The target, a GntR family transcriptional regulator from Gammaproteobacteria, has this sequence: MTLKTKLELARVKMIRYRILKVLDAGRPYPVGDGLLVEVLVDADLNVTQHEIRKALQYLADKGYLALSQPDSAAHWEARLLPQGVDYLENPSHDDPGITRPVEL

The starting design, a 90-residue minibinder, reads: DEEDEELLRRAERLIRRIGRYLKRMVRERPDISRRELIRLLPMVFRIILVEMGVDDDDEERRNSIRAKFLRFAREILRVREEVREEAEEE

A model of the two together, with the target as the first chain:
Amino acid sequence: MTLKTKLELARVKMIRYRILKVLDAGRPYPVGDGLLVEVLVDADLNVTQHEIRKALQYLADKGYLALSQPDSAAHWEARLLPQGVDYLENPSHDDPGITRPVEL
Amino acid sequence: DEEDEELLRRAERLIRRIGRYLKRMVRERPDISRRELIRLLPMVFRIILVEMGVDDDDEERRNSIRAKFLRFAREILRVREEVREEAEEE
């Protein structure tokens, strides 16, 4: 695995974590994927809508969030599920697909 | 001081970025109700505070960001009113 590939995987895992944090701040309401893009780009992740949607699908498949798609594919909405809340509230919970920031 | 000034610059930048997105959303989706916007705006404010790393008990920093956010919130509601008025004229 190349250094470039390792860095990209780490970035993808960090995007997943940041999505969960933003959804947690938004509870109890769903958060649109467009808003997620604007927030995460500002956080210097330089993320695209496609990357956000891939991360949302991954997190939904793992049971951390509920994903809704309106009849058109124009926008998505995501809402944090109890498993996602438990993950965020329990720092010892390890998930190899998600990278928590290192904090002091 | 310099840390607070940097925080407010970052918050204002994020507010402007989200503001452009929300104005576009309101213009593209005139069916969004005033009630939905009123629910959305406090959620956006909470997201901004989390992204800025402002603690729940840091009232001074929260109030400084809130003042900037409230001007933005009024602008979004004004844009919705303009969209509604244009629809009535047609």

The site spans two target helices and nearby loops. The binder's first helix lies against target Gly34, Leu35, Glu38, Val41 and Asp42, forming salt bridges with the two acids. Its second helix covers target Val22, Ala25, Gly26, Tyr29, Val31 and Val39 and pairs with Arg18, while the loop between them reaches target His75.

Every structure and outcome here is a computed prediction, untested by experiment. Each candidate carries several swaps in the binder and is compared with the baseline, the best design so far.

## Leu14 and Met52

Binder Leu14 rests against target Asp42, which binder Met52 only grazes. What do Leu14Glu and Met52Trp do?

They are predicted to impair binding severely, and no reliable pose emerges. Glutamate would put a negative charge beside the target's aspartate, a plausible source of repulsion, though the bulky tryptophan may also contribute.

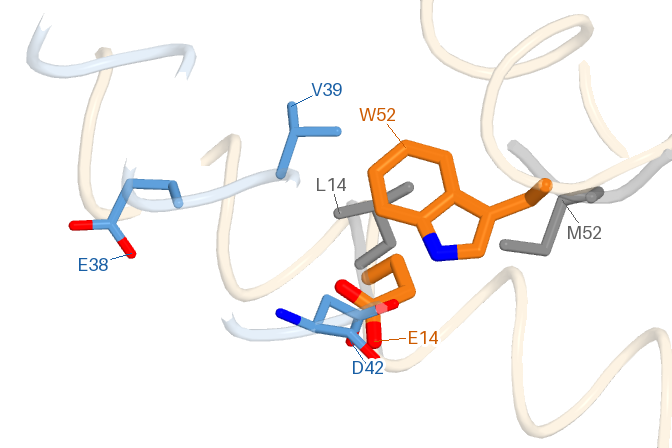
Leu14Glu and Met52Trp, overlaid on the baseline pose near target Glu38, Val39 and Asp42, with old side chains gray, new ones orange and target residues blue. These views use one predicted model apiece and draw its polar contacts as dashes; some don't hold up in repeat predictions, and the text doesn't count them.

## Met25, Ile38, Met43 and Arg46

Binder Met43 packs against target Gly26 and Val31, and binder Arg46 hydrogen-bonds to the backbone of target Ala25 and Arg27. The binder's Met25 and Ile38 have no lasting contacts. How do Met25Leu, Ile38Glu, Met43Ala and Arg46Lys fare?

The candidate ranks better and becomes the baseline, with all four swaps. Binder Ala43 still meets target Gly26, now joined by binder Ile47, while binder Leu25 and Lys46 brush target His75 and Ala25, respectively. Binder Arg29 loses its packing against target His75. A smaller residue 43 may let the helix settle closer, but the contacts do not clearly explain the gain.

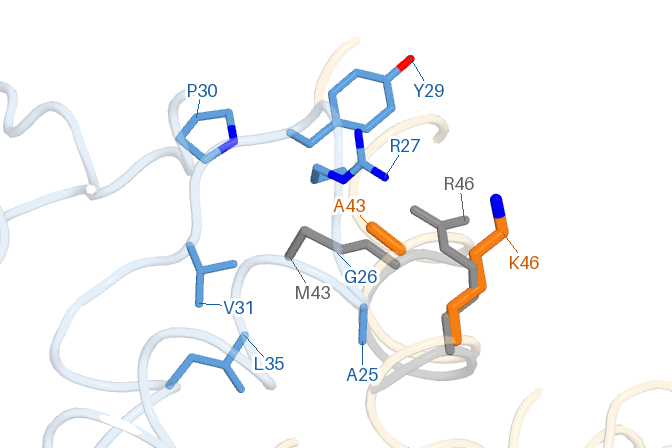
Met43Ala and Arg46Lys beside target Ala25, Gly26, Arg27 and Val31.

## Arg29 and Glu51

Binder Arg29 lightly touches target His75 and Glu77. Binder Glu51 forms a salt bridge with target Arg18 and leans on Val39. Where do Arg29Glu and Glu51Gln leave the design?

It scores far below the baseline. Binder Gln51 hydrogen-bonds to the backbone of target Val39, but the salt bridge is gone, and binder Glu29 has no stable partner. Both swaps probably spoil a charge match, one facing a basic residue and the other an acidic patch.

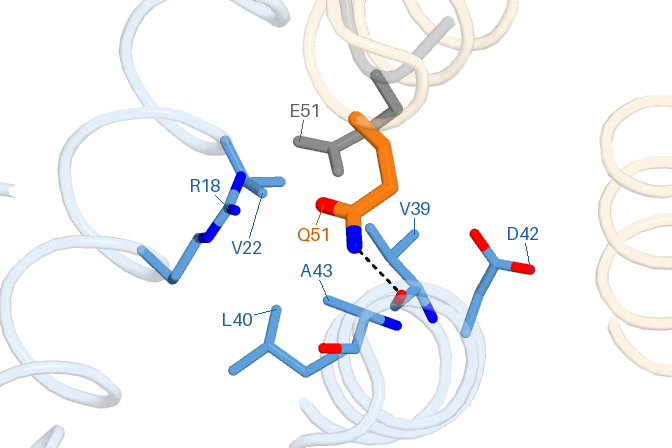
Glu51Gln among target Arg18, Val22, Val39 and Asp42.

## Arg13 and Val50

Binder Arg13 grazes target Asp42, and binder Val50 sits against target Ala25. Do Arg13Tyr and Val50Ala help or hurt?

The pair ranks worse. Binder Tyr13 makes no consistent contact, Ala50 hardly reaches target Ala25, and binder Leu14 stops packing against target Asp42. New polar links, from binder Arg29 to target Asp71 and from binder Lys46 to the backbone of target Arg27, apparently fail to offset the thinner packing.

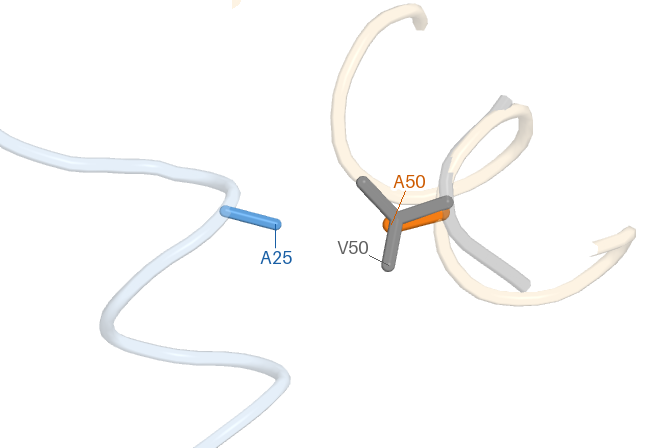
Val50Ala next to target Ala25.

## Arg13 and Leu14

Binder Arg13 is at the edge of target Asp42, while binder Leu14 packs against both Val39 and Asp42 of the target. What follows from Arg13Tyr with Leu14Pro?

This is expected to be a much weaker binder, with no dependable pose. Proline lacks the backbone hydrogen that a helix needs and may distort the first helix. Arg13Tyr did less damage in its previous pairing, which casts suspicion on the proline.

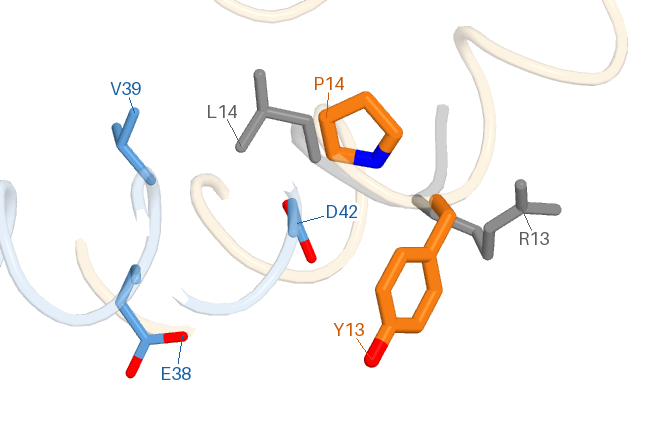
Leu14Pro and Arg13Tyr near target Glu38, Val39 and Asp42.

## Leu14 and Tyr21

Binder Leu14 touches target Val39 and Asp42, and binder Tyr21 covers target Gly34 and Leu35. How does the site take Leu14Phe and Tyr21His?

The swaps are predicted to be very harmful. Yet binder Phe14 keeps leucine's partners, and His21 adds contact with target Glu38 and a hydrogen bond to the backbone of target Leu35. Binder Arg17 even gains a salt bridge to target Asp42. These contacts leave the drop unexplained.

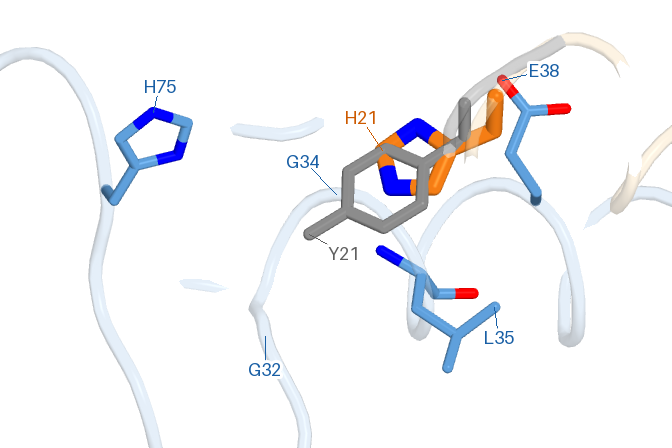
Tyr21His beside target Gly34, Leu35 and Glu38.

## Glu5 and Lys68

Neither binder Glu5, in the first helix, nor binder Lys68, in the third, has a regular target contact. Do Glu5Arg and Lys68Arg matter?

They are predicted to be harmless but bring no gain, so the baseline stays. Both arginines remain off the interface, which likely explains why even a charge reversal is tolerated.

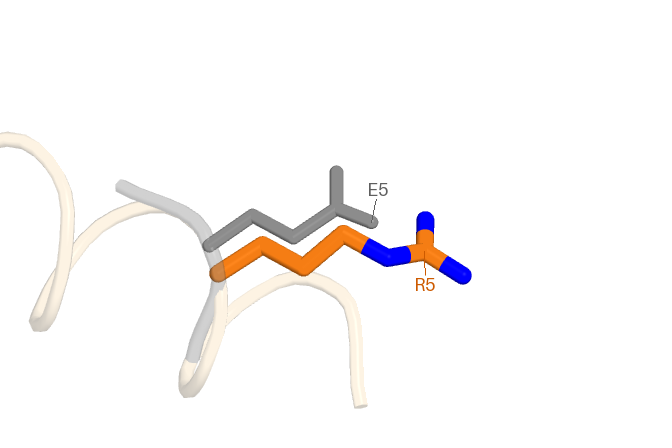
Glu5Arg, with no target residue close enough to draw.

## Arg13, Arg17, Ile18 and Ile47

Binder Arg13 brushes target Asp42. Binder Arg17 lies along target Glu38, Val41 and Asp42, with a salt bridge and a backbone hydrogen bond to Glu38. Binder Ile18 meets target Leu35, and binder Ile47 meets target Val22, Ala25 and Gly26. What comes of Arg13Glu, Arg17Trp, Ile18Tyr and Ile47Glu?

The candidate ranks far worse and cannot be placed with confidence. Two positive charges vanish opposite the target's acids, and a negative charge enters a nonpolar patch. Either could be costly, as could the added aromatic bulk.

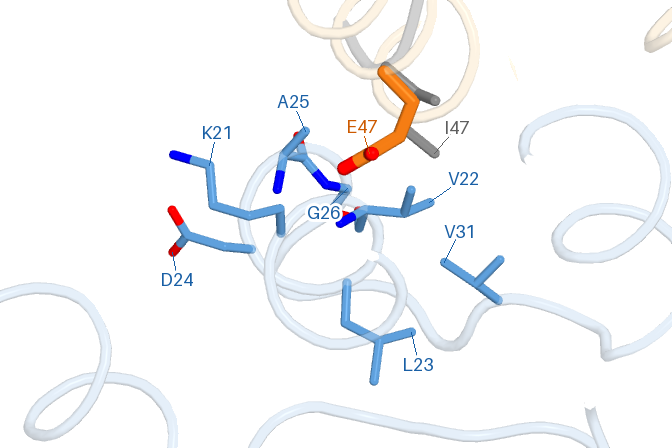
Ile47Glu, overlaid on the baseline pose near target Val22, Ala25 and Gly26.

## Glu5 and Glu60

Binder Glu5 and Glu60, the latter in the third helix, both lack steady target contacts. What is the effect of Glu5Arg with Glu60Arg?

The candidate scores about level with the baseline and is not kept. Neither arginine engages the target, suggesting that positive charge added away from the site achieves little.

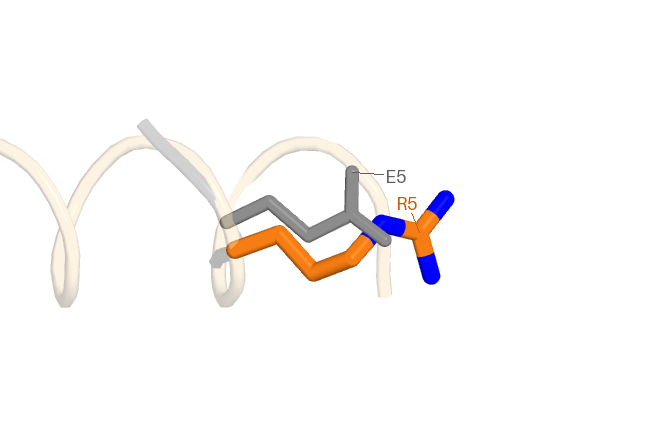
Glu5Arg, shown without target residues because none is nearby.

## Tyr21 and Leu25

Binder Tyr21 lies over target Gly34 and Leu35, and binder Leu25 just reaches target His75. How do Tyr21Leu and Leu25Ala compare?

They are predicted to impair binding sharply. Binder Leu21 keeps target Leu35 but loses Gly34, and binder Ala25 loses touch with the target. Tyrosine's broad ring may suit the flat surface a glycine leaves. Histidine also featured in a large drop here, though neither replacement is tested alone.

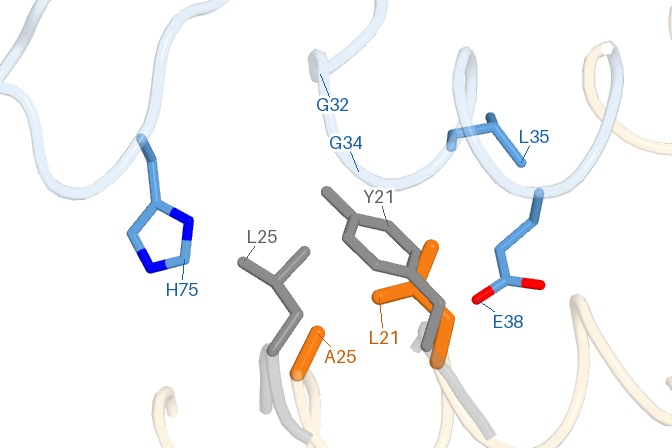
Tyr21Leu and Leu25Ala near target Gly34, Leu35 and His75.

## Arg17 and Lys46

Binder Arg17 pairs with target Glu38 and packs against Val41 and Asp42, while binder Lys46 skims target Ala25. What happens with Arg17Tyr and Lys46Ile?

The design scores far below the baseline, and its pose is uncertain. Like tryptophan, tyrosine offers bulk at position 17 without a positive charge, so the missing salt bridge is a likely cause. The isoleucine may share the blame.

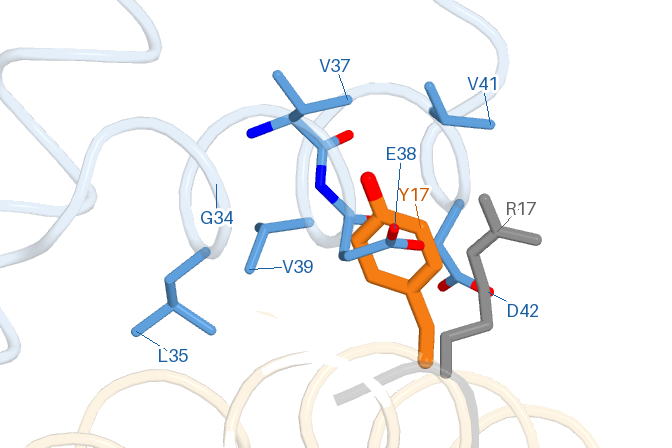
Arg17Tyr, overlaid on the baseline pose near target Glu38, Val41 and Asp42.

## Asp1 and Val50

Binder Asp1 is free of target contacts, and binder Val50 rests on target Ala25. What do Asp1Ser and Val50Phe bring?

They are predicted to improve binding, and both enter the baseline. Binder Phe50 spans target Lys21 and Ala25, while Ser1 stays unengaged. Binder Arg29 gains a salt bridge to target Asp71, and binder Lys46 a hydrogen bond to the backbone of target Arg27. Those links also appeared in the lower-ranking Val50Ala candidate, so the ring's wider nonpolar coverage is the likelier explanation.

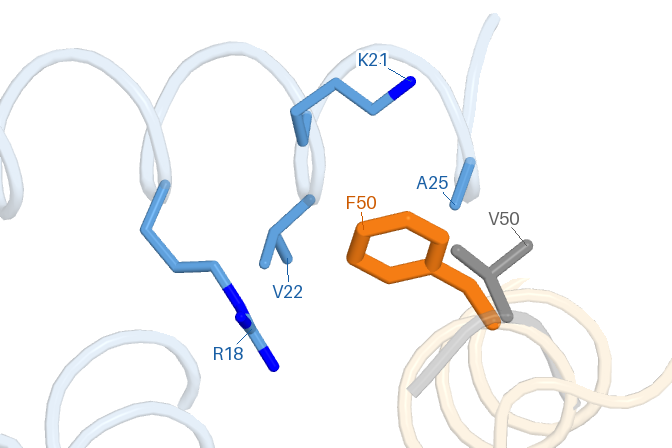
Val50Phe against target Arg18, Lys21, Val22 and Ala25.

## Ala43 and Phe50

Binder Ala43 sits against target Gly26, and binder Phe50 against target Lys21 and Ala25. How do Ala43Leu and Phe50Asp perform?

This is expected to be a far weaker binder, and no trustworthy pose results. Aspartate gives up the ring's nonpolar surface, which a possible attraction to target Lys21 seems unable to replace. Leucine may also crowd the target's backbone.

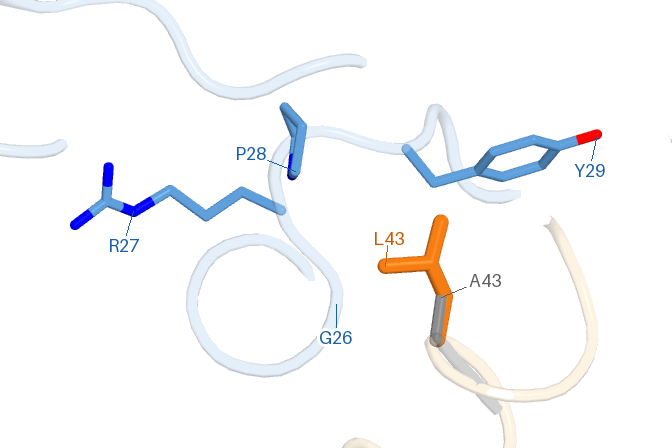
Ala43Leu, overlaid on the baseline pose near target Gly26, Arg27, Pro28 and Tyr29.

## Arg39 and Lys46

Binder Arg39 packs against target Tyr29, and binder Lys46 hydrogen-bonds to the backbone of target Arg27. What changes with Arg39Met and Lys46Tyr?

The candidate ranks much worse. Binder Met39 still meets target Tyr29, but binder Tyr46 only brushes target Ala25, and the bridge from binder Arg29 to target Asp71 disappears. The lost polar links may matter, as may arginine's charge, which can interact favorably with an aromatic ring.

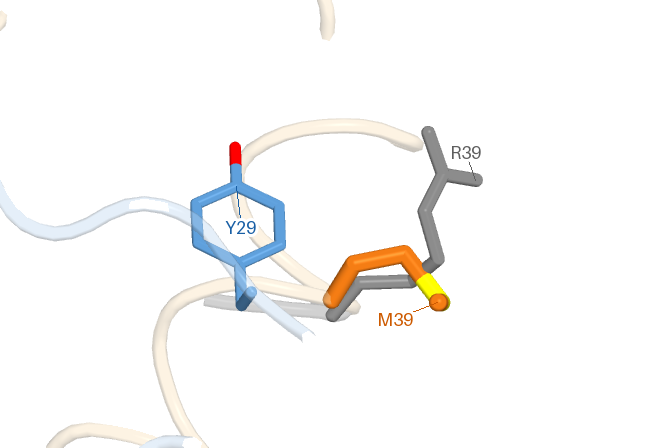
Arg39Met beside target Tyr29.

## Asp31 and Pro42

Binder Asp31, in a loop, and Pro42, in the second helix, make no sustained target contact. Do Asp31Arg and Pro42Ile make a difference?

The candidate scores above the baseline and replaces it, carrying both swaps forward. Binder Ile42 packs against target Tyr29, and binder Arg31 grazes target Asp71. The binder's Leu25, Glu28 and Arg29 now close around target His75. Removing proline may steady the helix, and the charge reversal may suit the acidic patch, but their shares cannot be separated.

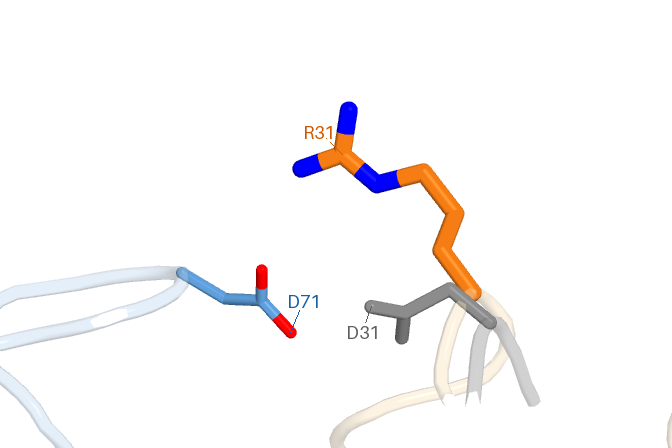
Asp31Arg near target Asp71.

## Arg13, Arg17, Ala43 and Glu51

Binder Arg13 forms a salt bridge with target Asp42, binder Arg17 with target Glu38 and Asp42, and binder Glu51 with target Arg18. Binder Ala43 touches target Tyr29. What results from Arg13Tyr, Arg17Asn, Ala43Tyr and Glu51Gly?

The combination is predicted to be highly harmful, leaving no credible pose. Losing these charge pairs could be enough, while tyrosine may overfill position 43 and glycine may loosen the helix.

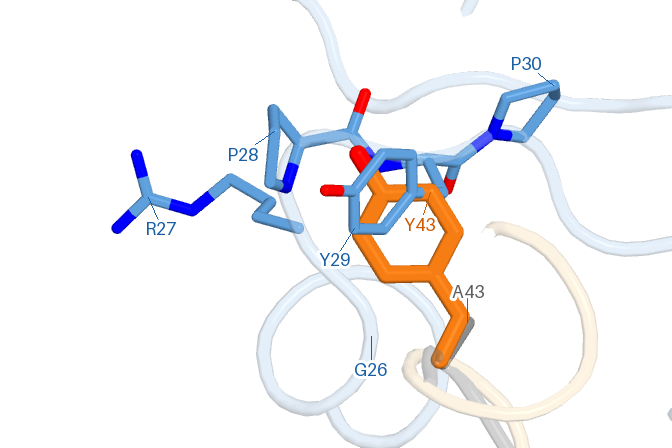
Ala43Tyr, overlaid on the baseline pose near target Gly26, Pro28 and Tyr29.

## Arg17, Leu25, Lys46 and Glu51

Binder Arg17 and Glu51 pair with the target's acids and Arg18, respectively. Binder Leu25 rests on target His75, and binder Lys46 meets target Ala25 and the Arg27 backbone. How do Arg17Gln, Leu25Glu, Lys46Gln and Glu51Gln rank?

They rank far worse. Binder Gln17 hydrogen-bonds to target Glu38, and binder Gln51 to target Arg18, Asp42 and the Val39 backbone. Binder Glu25 and Gln46 make only glancing contact, and binder Glu28 releases target His75. Neutral hydrogen bonds seem a poor substitute for salt bridges here, although the lost packing may count too.

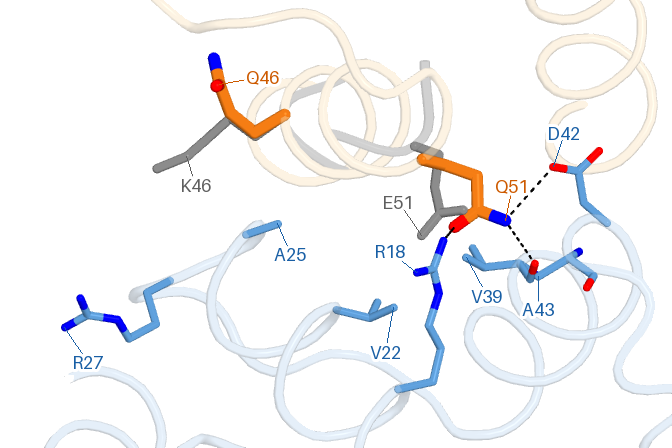
Glu51Gln and Lys46Gln near target Arg18, Ala25, Arg27, Val39 and Asp42.

## Leu14, Arg29, Arg39 and Ile42

Binder Leu14 touches target Asp42, and binder Arg39 and Ile42 touch target Tyr29. Binder Arg29 packs against target Pro70 and His75 and forms salt bridges with Asp71 and Glu77. What do Leu14Arg, Arg29Trp, Arg39Ile and Ile42Val produce?

The result is expected to be a much weaker binder, without a convincing pose. Tryptophan cannot replace the salt bridges, and shorter side chains may cover target Tyr29 less well. Any benefit from an arginine near target Asp42 is hidden.

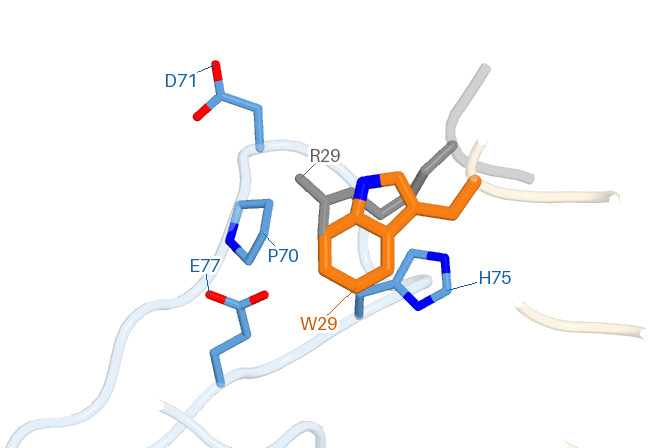
Arg29Trp among target Pro70, Asp71, His75 and Glu77.

## What this target wants

The best design overall is the candidate that added Asp31Arg and Pro42Ile. It also carries Met25Leu, Ile38Glu, Met43Ala, Arg46Lys, Asp1Ser and Val50Phe, ranks far better than the start, and has a confidently predicted interface.

Its sequence is: SEEDEELLRRAERLIRRIGRYLKRLVRERPRISRRELERLLIAVFKIILFEMGVDDDDEERRNSIRAKFLRFAREILRVREEVREEAEEE

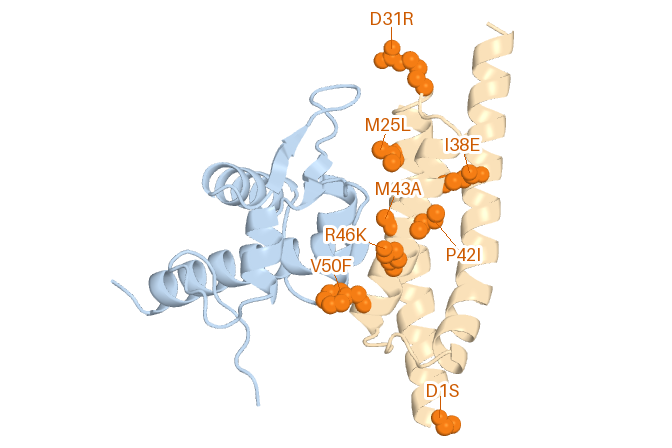
The whole final complex, with the target pale blue, the binder pale orange and side chains that differ from the start as orange spheres.

Because swaps always came in groups, preferences at single positions are inferences. The predictions favor a nonpolar center, with binder Ile47 on target Val22, Ala25, Gly26, Val31 and Val39, and a large ring at binder position 50 over target Lys21 and Ala25. Binder Ile18 and Val44 cover target Leu35, with binder Tyr21 extending over Gly34 and binder Leu14 beside target Asp42. Around target Tyr29 they favor binder Arg39, Ile42 and a small residue at 43, and against target His75, binder Leu25 and Glu28.

Around that center, the predictions favor matched charges: binder Arg13 and Arg17 facing target Glu38 and Asp42, binder Arg29 facing target Asp71 and Glu77, and binder Glu51 facing target Arg18. Binder Lys46 supplies a hydrogen bond to the target's backbone. They disfavor neutralizing or reversing these charges, acids at binder positions 14, 47 or 50, bulk at 43, and proline within the contacting helices.